The target is a bacterial helix-turn-helix domain protein, and the sequence used here may be a single domain of it. The site combines the amino-terminal helix and the loop after it with short strands, a second loop and parts of neighbouring helices. The binder is an antibody Fv.

Target sequence: MLETLLQQQTIKDFYEIEEFAALVGKAKFTVREWARLGRIQAQKRRSGRGAHAEWVISHAEYERFQREGLLPCPCASVKR

Starting heavy-chain and light-chain sequences: VH: QVQLQESGPGLVKPSETLSLTCTVSGSSLTNDSVHWVRQPPGKGLEGLGVIWDNGKAVYNSALMSRVTISKDNSKSQVSLKMSSLTAADTAVYYCARREFTDDRMVWGQGTTVTVSS VL: DIQMTQSPSSLSASLGDRVTISCSASQGINNHLNWYQQKPDGTVKLLIYYASNLDSGVPSRFSGSGSGTDYTLTISSLQPEDIATYYCQQLWIFPLTFGGGTKLEIK

Here is the predicted structure of the unmutated complex.
Amino acid sequence: MLETLLQQQTIKDFYEIEEFAALVGKAKFTVREWARLGRIQAQKRRSGRGAHAEWVISHAEYERFQREGLLPCPCASVKR
Amino acid sequence: QVQLQESGPGLVKPSETLSLTCTVSGSSLTNDSVHWVRQPPGKGLEGLGVIWDNGKAVYNSALMSRVTISKDNSKSQVSLKMSSLTAADTAVYYCARREFTDDRMVWGQGTTVTVSS
Amino acid sequence: DIQMTQSPSSLSASLGDRVTISCSASQGINNHLNWYQQKPDGTVKLLIYYASNLDSGVPSRFSGSGSGTDYTLTISSLQPEDIATYYCQQLWIFPLTFGGGTKLEIK
């Protein structure tokens, strides 16, 4: 229901952490950690002169996540 | 250096279906979105719809009953189909690619479509 | 939908003039605004992305500024090759929408 309401109100080419977190019902820090660990496909975006890097997640990845959930951690060494 | 090239018929008849192809070179379609935009003579730019790397498309609500956008990643092509053409659909049609990680848009050269008997 | 109001709709200026074009959004778009140049042959080129970033190969006489709902394209010293129609576009939420355009001519 929340996802349906959000889809009816806005669809974006990509989402910032705060927006993605709201769409999937998680805390911002959780989604930021998912991005950092590669559990969702995300990239840092640099816009403007501030060299400010923010995680962004494509609409395509949002839909993949809704179907398939988190990706496996790409760092096997993290488990060791 | 991404390049886009639209192709299709220059002249089509009313009530028929328009079929355009956008060929994207110099990049993968996997993570980018591709947009279709048109410009009727003497008028401004109008977005028709977008397709993402997973094949999902979203359309301009005024046109969604008539427009289908699809992609073929093996050919690096995005297609636009528009049914039930009228003279009001006469326009230059552009495809444009948006970079996943920023707001940059790269445009094709455009292709002119005339809908006339 | 986000309405983009662009002004003026046409503009006549002399070579060397400073030219300013305005774009106003019906709601905040968080700097997700592009400026395009459309030449008379129909070719569309990106000038400015994310409100103020100059695209590669665009002359430094072009600049963008603004925030929230109000944005500006500036040409610091008009050149003959700048004869074109200029469009703003918001890239914040779908449908992505354009301003009505500003046709720039030389006096």

Residues are numbered sequentially along each chain, not by an antibody numbering scheme. All structures and binding effects described here are computed, and none has been measured. Each mutant is compared with the template, the best design so far. The first template is the starting design, which has no reliably modelled binding position.

Changing light-chain histidine 32 to glutamate in CDR-L1 and tryptophan 92 to tyrosine in CDR-L3 increases predicted affinity. The Fv now adopts a defined position. Light-chain Glu32 forms salt bridges with target Lys12 and Arg49, although it lies near the like-charged target Glu19, and light-chain Tyr92 rests against target Lys12. This mutant alone cannot separate the two contributions. It becomes the template.

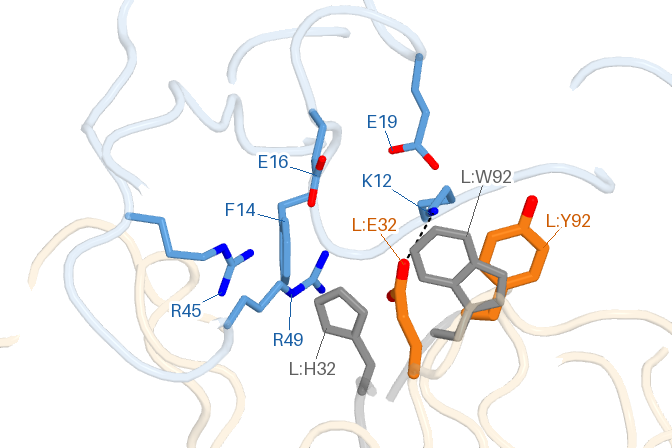
Light-chain histidine 32 to glutamate and tryptophan 92 to tyrosine near target Lys12, Glu19 and Arg49, with old side chains in gray, new ones in orange and target residues in blue. Here and below, any dashes link polar atoms that lie close in one sampled model; the discussion ignores those that don't recur across predictions.

With light-chain glutamate 32 changed to arginine, the mutant underperforms in silico. The Fv can no longer be placed reliably. A positive charge where glutamate paired with target Lys12 and Arg49 probably turns attraction into repulsion.

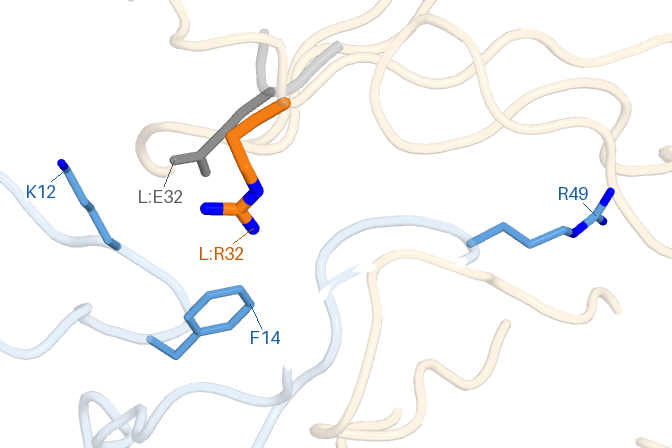
Light-chain glutamate 32 to arginine, with target Lys12, Phe14 and Arg49.

Heavy-chain valine 58 to isoleucine, in CDR-H2, leaves predicted affinity essentially unchanged. Both side chains lie against target Ile11. Light-chain Phe94 gains contact with target Lys12 and Asp13, but with no evident benefit, and the template stays.

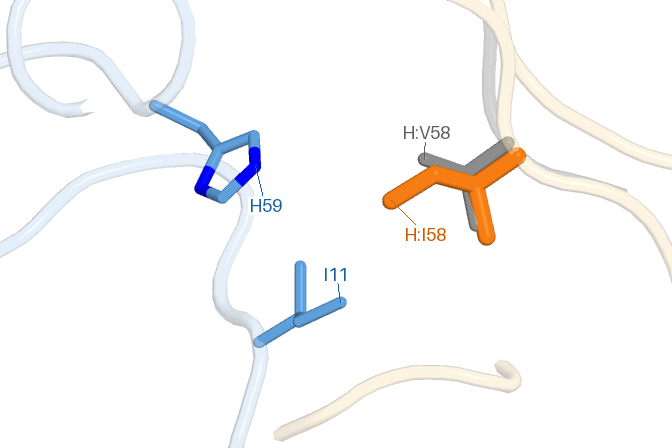
Heavy-chain valine 58 to isoleucine, with target Ile11 and His59.

Predicted affinity decreases sharply when heavy-chain serine 33 to glutamate, in CDR-H1, is combined with light-chain tyrosine 49 to leucine, in the framework. No dependable binding position remains. The serine hydrogen-bonded to target Asp13, whereas the tyrosine only grazed target Gly48. A carboxylate beside Asp13 is the likelier cause, though neither mutation is tested alone.

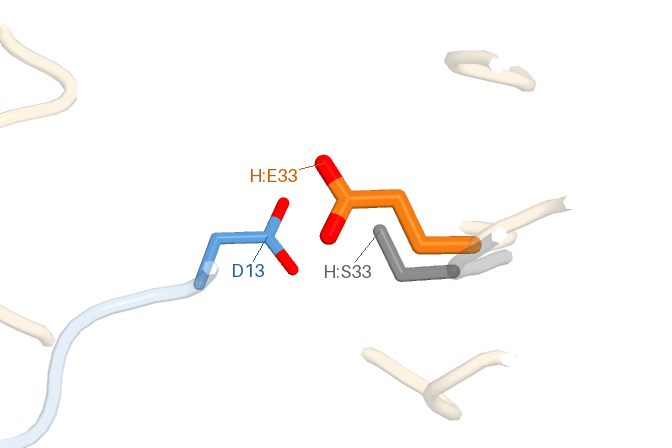
Heavy-chain serine 33 to glutamate beside target Asp13, with the mutant laid onto the template's pose.

The mutant carrying heavy-chain tryptophan 52 to glutamate (CDR-H2) and light-chain tyrosine 50 to tryptophan (CDR-L2) underperforms by a wide margin in silico. Its placement is uncertain. Heavy-chain Trp52 hydrogen-bonded to the side chain and backbone of target Asp13 and lay against His59 and Ala60, while light-chain Tyr50 leaned on target Arg49. Replacing a broad hydrogen-bond donor with an acid plausibly disrupts the Asp13 site, but the light-chain mutation may also contribute.

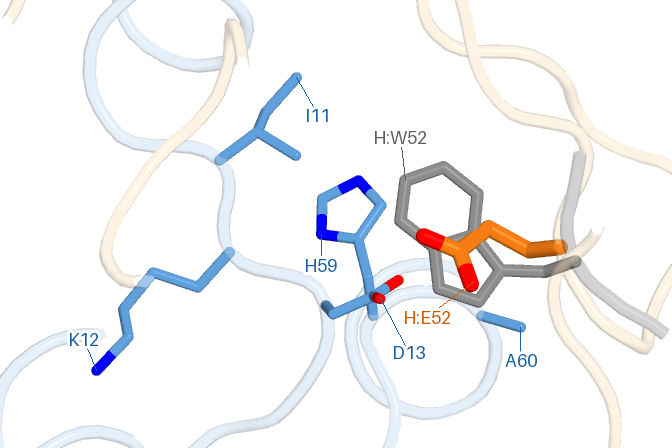
Heavy-chain tryptophan 52 to glutamate, with target Asp13, His59 and Ala60.

Returning light-chain glutamate 32 to histidine makes little difference in silico. The histidine meets target Phe14 and gives up the salt bridges with Lys12 and Arg49, which therefore appear dispensable. This mutant differs from the start only by light-chain Tyr92, so the tyrosine probably accounts for most of the first gain. The template keeps the glutamate.

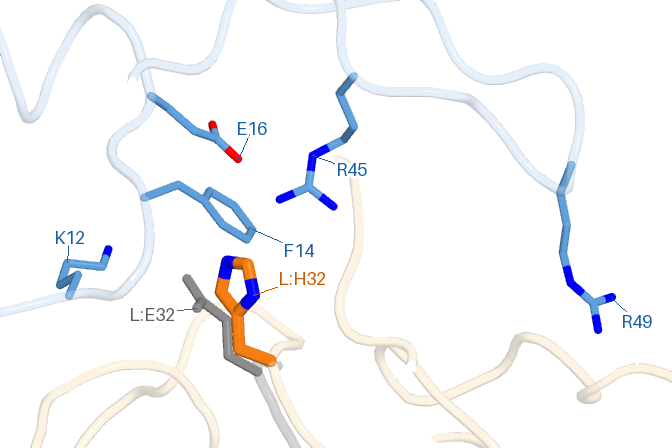
Light-chain glutamate 32 to histidine, with target Lys12, Phe14 and Arg49.

Heavy-chain glutamate 99 to glycine, in CDR-H3, outperforms the template in silico. The glutamate had no persistent target contact, and the glycine only brushes target Phe14 and Arg45. However, the Fv shifts: heavy-chain Asn31 and Asn54 gain hydrogen bonds to target Ser58 and Glu63, respectively, while some contacts with target Ile11, Gly48 and Ala60 lapse. Removing an unpaired charge or freeing the loop backbone may permit a better fit. The glycine is carried forward.

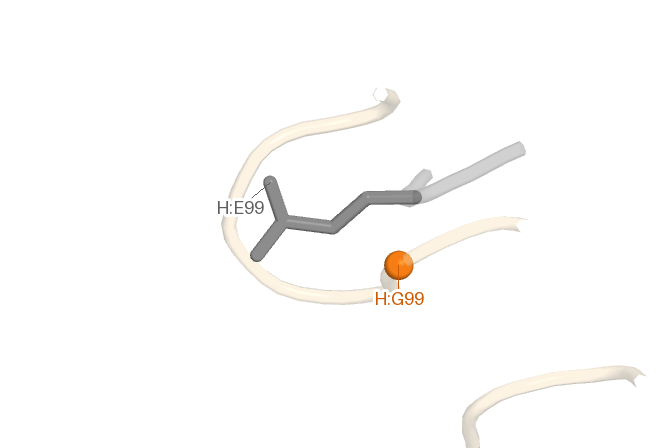
Heavy-chain glutamate 99 to glycine, with no target residue close enough to be drawn.

Predicted affinity holds steady when heavy-chain aspartate 103, also in CDR-H3, is changed to glycine. The salt bridge with target Arg45 disappears, and light-chain Tyr92 loses some contact with target Met1 and Lys12. A new hydrogen bond from light-chain Tyr50 to target Arg45 may compensate. The mutation is not retained.

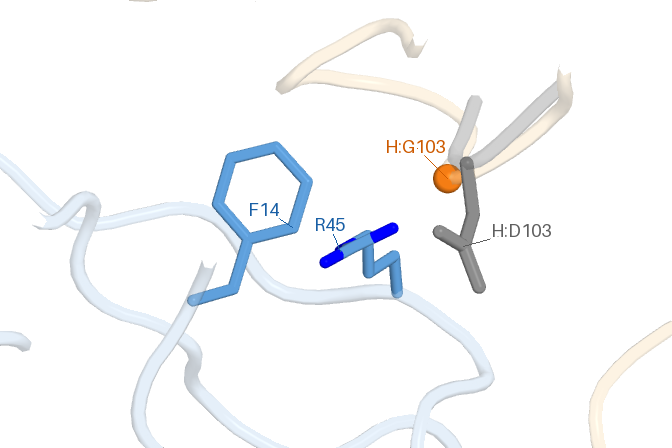
Heavy-chain aspartate 103 to glycine, with target Phe14 and Arg45.

Light-chain phenylalanine 94 to tryptophan, in CDR-L3, causes a large decrease in predicted affinity. The residue keeps its backbone hydrogen bond and its packing with target Ile11 but no longer lies against Lys12 and Asp13, and heavy-chain Asn31 leaves target Ser58. The larger ring may be hard to accommodate, although these contact changes do not fully explain so large an effect.

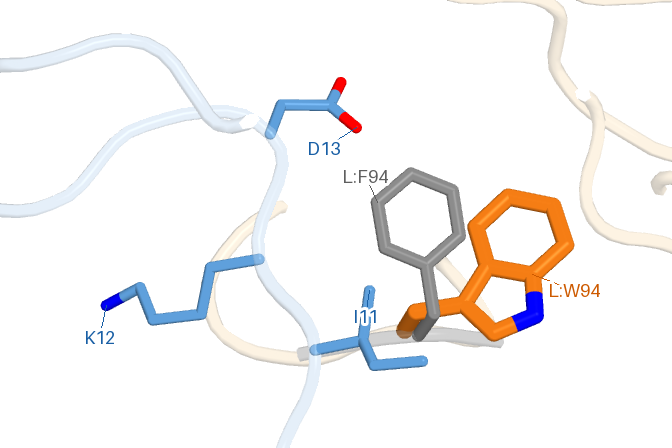
Light-chain phenylalanine 94 to tryptophan, with target Ile11, Lys12 and Asp13.

Changing heavy-chain aspartate 53 to glutamate in CDR-H2 is neutral in silico. The aspartate only skimmed target Ala60, whereas the longer glutamate sits against it and hydrogen-bonds to target Ser58. Heavy-chain Asn31 loses its own bond to Ser58, so one partner seems simply to replace another. The template is unchanged.

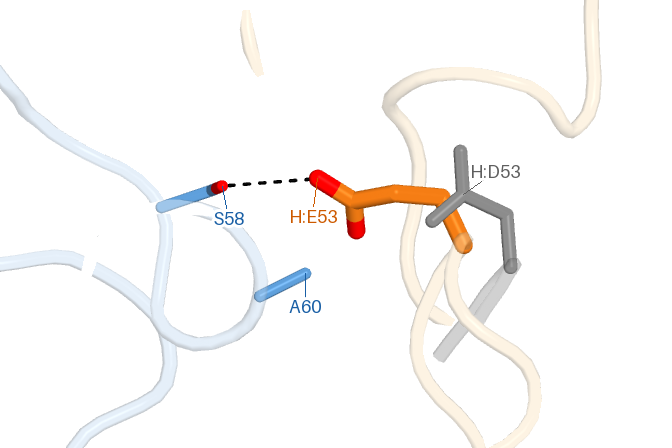
Heavy-chain aspartate 53 to glutamate, with target Ser58 and Ala60.

Together, heavy-chain threonine 30 to lysine (CDR-H1) and light-chain tyrosine 92 to glutamate decrease predicted affinity. The threonine scarcely reached target Gln41, and the lysine finds no lasting partner. The tyrosine lay against target Met1 and Lys12 and hydrogen-bonded to the Met1 backbone. Its replacement takes over the Lys12 salt bridge from light-chain Glu32 and sits near the like-charged target Glu19. Hydrogen bonds to target Ser58 and Glu63 also disappear. Losing the aromatic ring is a plausible cause, but that mutation is not isolated.

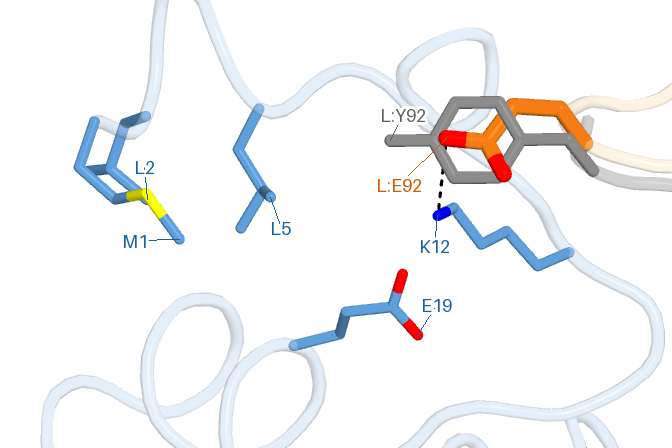
Light-chain tyrosine 92 to glutamate, with target Met1, Leu5, Lys12 and Glu19.

Heavy-chain arginine 98 to leucine (CDR-H3), paired with light-chain asparagine 53 to tyrosine (CDR-L2), greatly underperforms in silico. The complex loses its defined arrangement. The arginine formed a salt bridge with target Asp13 and lay against Phe14, whereas the asparagine only skirted target Arg46 to Gly48. Leucine cannot pair with a carboxylate, which makes it the stronger suspect of the two.

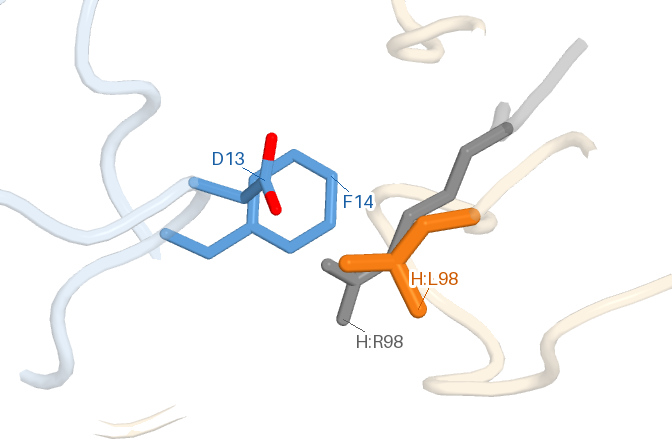
Heavy-chain arginine 98 to leucine, with target Asp13 and Phe14.

Predicted affinity increases with heavy-chain valine 58 to alanine. In this template the valine makes only marginal contact with target Ile11, and the alanine makes no sustained contact. Light-chain Ile93 gains packing against target Leu5, while light-chain Phe94 draws away from target Lys12 and Asp13. Since isoleucine brought no benefit earlier, bulk appears unnecessary here, but the contacts do not clearly explain the gain. This mutant becomes the template.

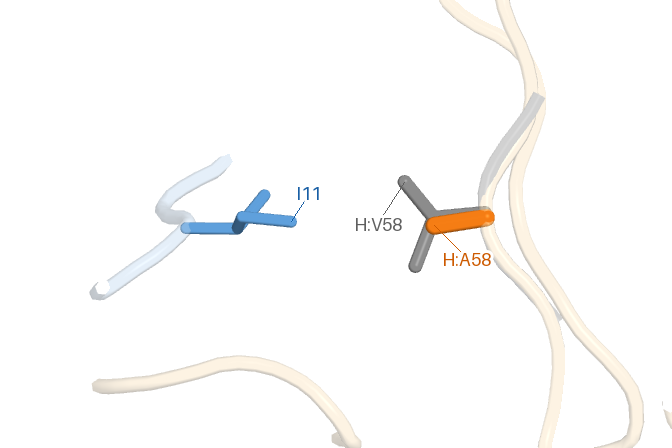
Heavy-chain valine 58 to alanine, with target Ile11.

The mutant with heavy-chain asparagine 31 changed to phenylalanine, in CDR-H1, performs on a par with the template in silico. The hydrogen bond to target Ser58 gives way to glancing contacts with Phe14, Gln41, Gln43 and Ser58, suggesting that this bond is not essential. The asparagine stays.

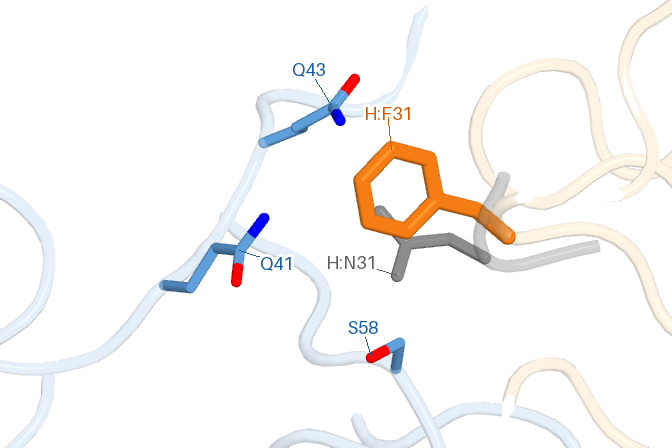
Heavy-chain asparagine 31 to phenylalanine, with target Gln41, Gln43 and Ser58.

Heavy-chain valine 34 to tryptophan, also in CDR-H1, has no appreciable effect on predicted affinity. Neither side chain engages the target consistently. Elsewhere, heavy-chain Asp103 gains a salt bridge with target Arg49 as contacts with Arg45 loosen, apparently an even exchange. The mutation is not carried forward.

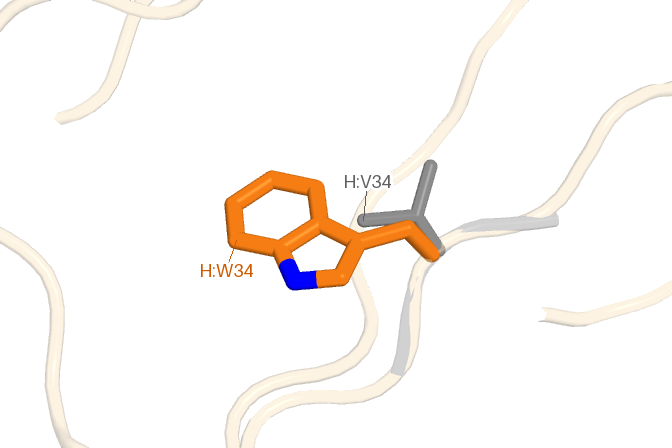
Heavy-chain valine 34 to tryptophan, with no target residue close enough to be drawn.

Combining heavy-chain phenylalanine 100 to leucine, in CDR-H3, with light-chain tyrosine 92 to valine decreases predicted affinity substantially. The leucine still meets target Phe14, Gln43, Val56 and Ser58, but loses Ile57 and the backbone hydrogen bond to Arg45. The valine only grazes target Lys12, giving up the tyrosine's hold on Met1 and Leu5. New salt bridges to target Arg49 do not make up the difference. Both smaller side chains probably cover the target less well, though their shares cannot be separated.

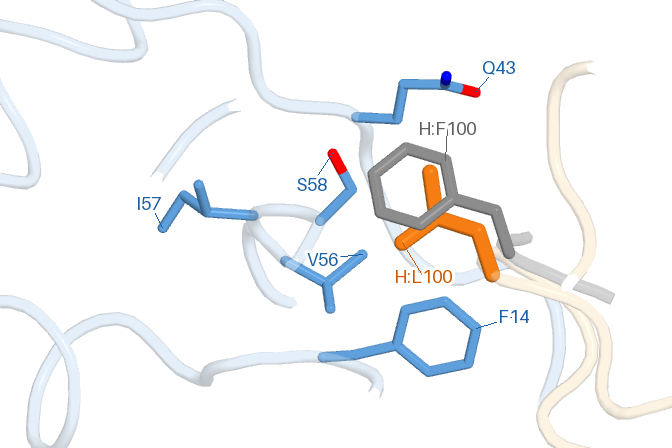
Heavy-chain phenylalanine 100 to leucine, with target Phe14, Gln43, Val56, Ile57 and Ser58.

Heavy-chain arginine 98 to valine underperforms severely in silico. The Fv again has no trustworthy placement. This single mutation isolates the arginine and, consistent with the leucine mutant, suggests that pairing with target Asp13 and lying against Phe14 outweigh its proximity to the like-charged target Arg45.

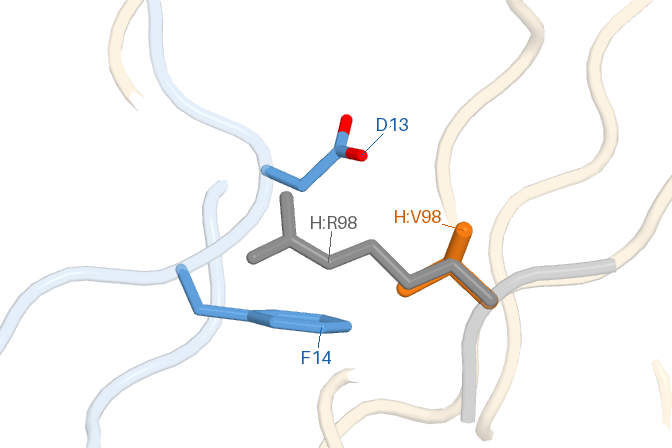
Heavy-chain arginine 98 to valine near target Asp13 and Phe14, with the mutant laid onto the template's pose.

The best design overall carries light-chain histidine 32 to glutamate and tryptophan 92 to tyrosine, together with heavy-chain valine 58 to alanine and glutamate 99 to glycine. It far outperforms the starting design in silico, although its interface is modelled with only moderate confidence.

Final sequences: VH: QVQLQESGPGLVKPSETLSLTCTVSGSSLTNDSVHWVRQPPGKGLEGLGVIWDNGKAAYNSALMSRVTISKDNSKSQVSLKMSSLTAADTAVYYCARRGFTDDRMVWGQGTTVTVSS VL: DIQMTQSPSSLSASLGDRVTISCSASQGINNELNWYQQKPDGTVKLLIYYASNLDSGVPSRFSGSGSGTDYTLTISSLQPEDIATYYCQQLYIFPLTFGGGTKLEIK

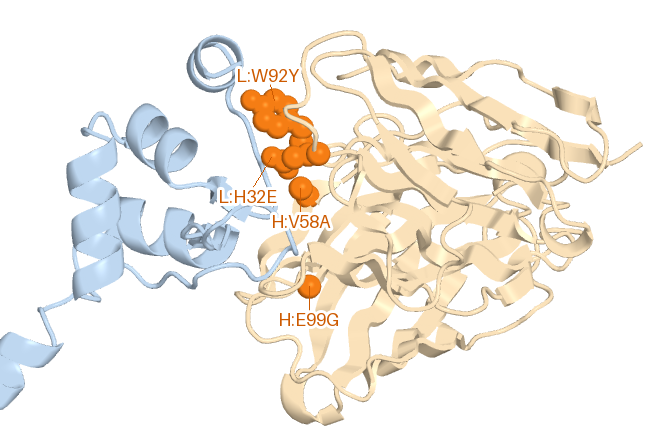
The final complex, with the target in pale blue, the binder in pale orange and side chains that differ from the start as orange spheres.

The predictions favor a binder that surrounds target Asp13 with a positive charge and hydrogen-bond donors, here heavy-chain Arg98, Ser33, His35 and Trp52. Of these, the arginine has the most direct support. Aromatic side chains carry much of the remaining interface. Heavy-chain Phe100 covers target Phe14, Gln43 and Val56 to Ser58, light-chain Tyr92 spans target Met1, Leu5 and Lys12, and light-chain Phe94 lies against target Ile11. Small residues are favored at heavy-chain positions 58 and 99, where direct contact is minimal. The salt bridges of light-chain Glu32 and heavy-chain Asp103, and the hydrogen bond of heavy-chain Asn31, appear individually replaceable.

The predictions disfavor aliphatic residues at heavy-chain position 98, arginine at light-chain position 32 near target Lys12 and Arg49, and tryptophan at light-chain positions 92 and 94. With less certainty, because the evidence comes from double mutants, they also argue against placing acids beside target Asp13 and against giving up the aromatic rings at heavy-chain position 100 and light-chain position 92.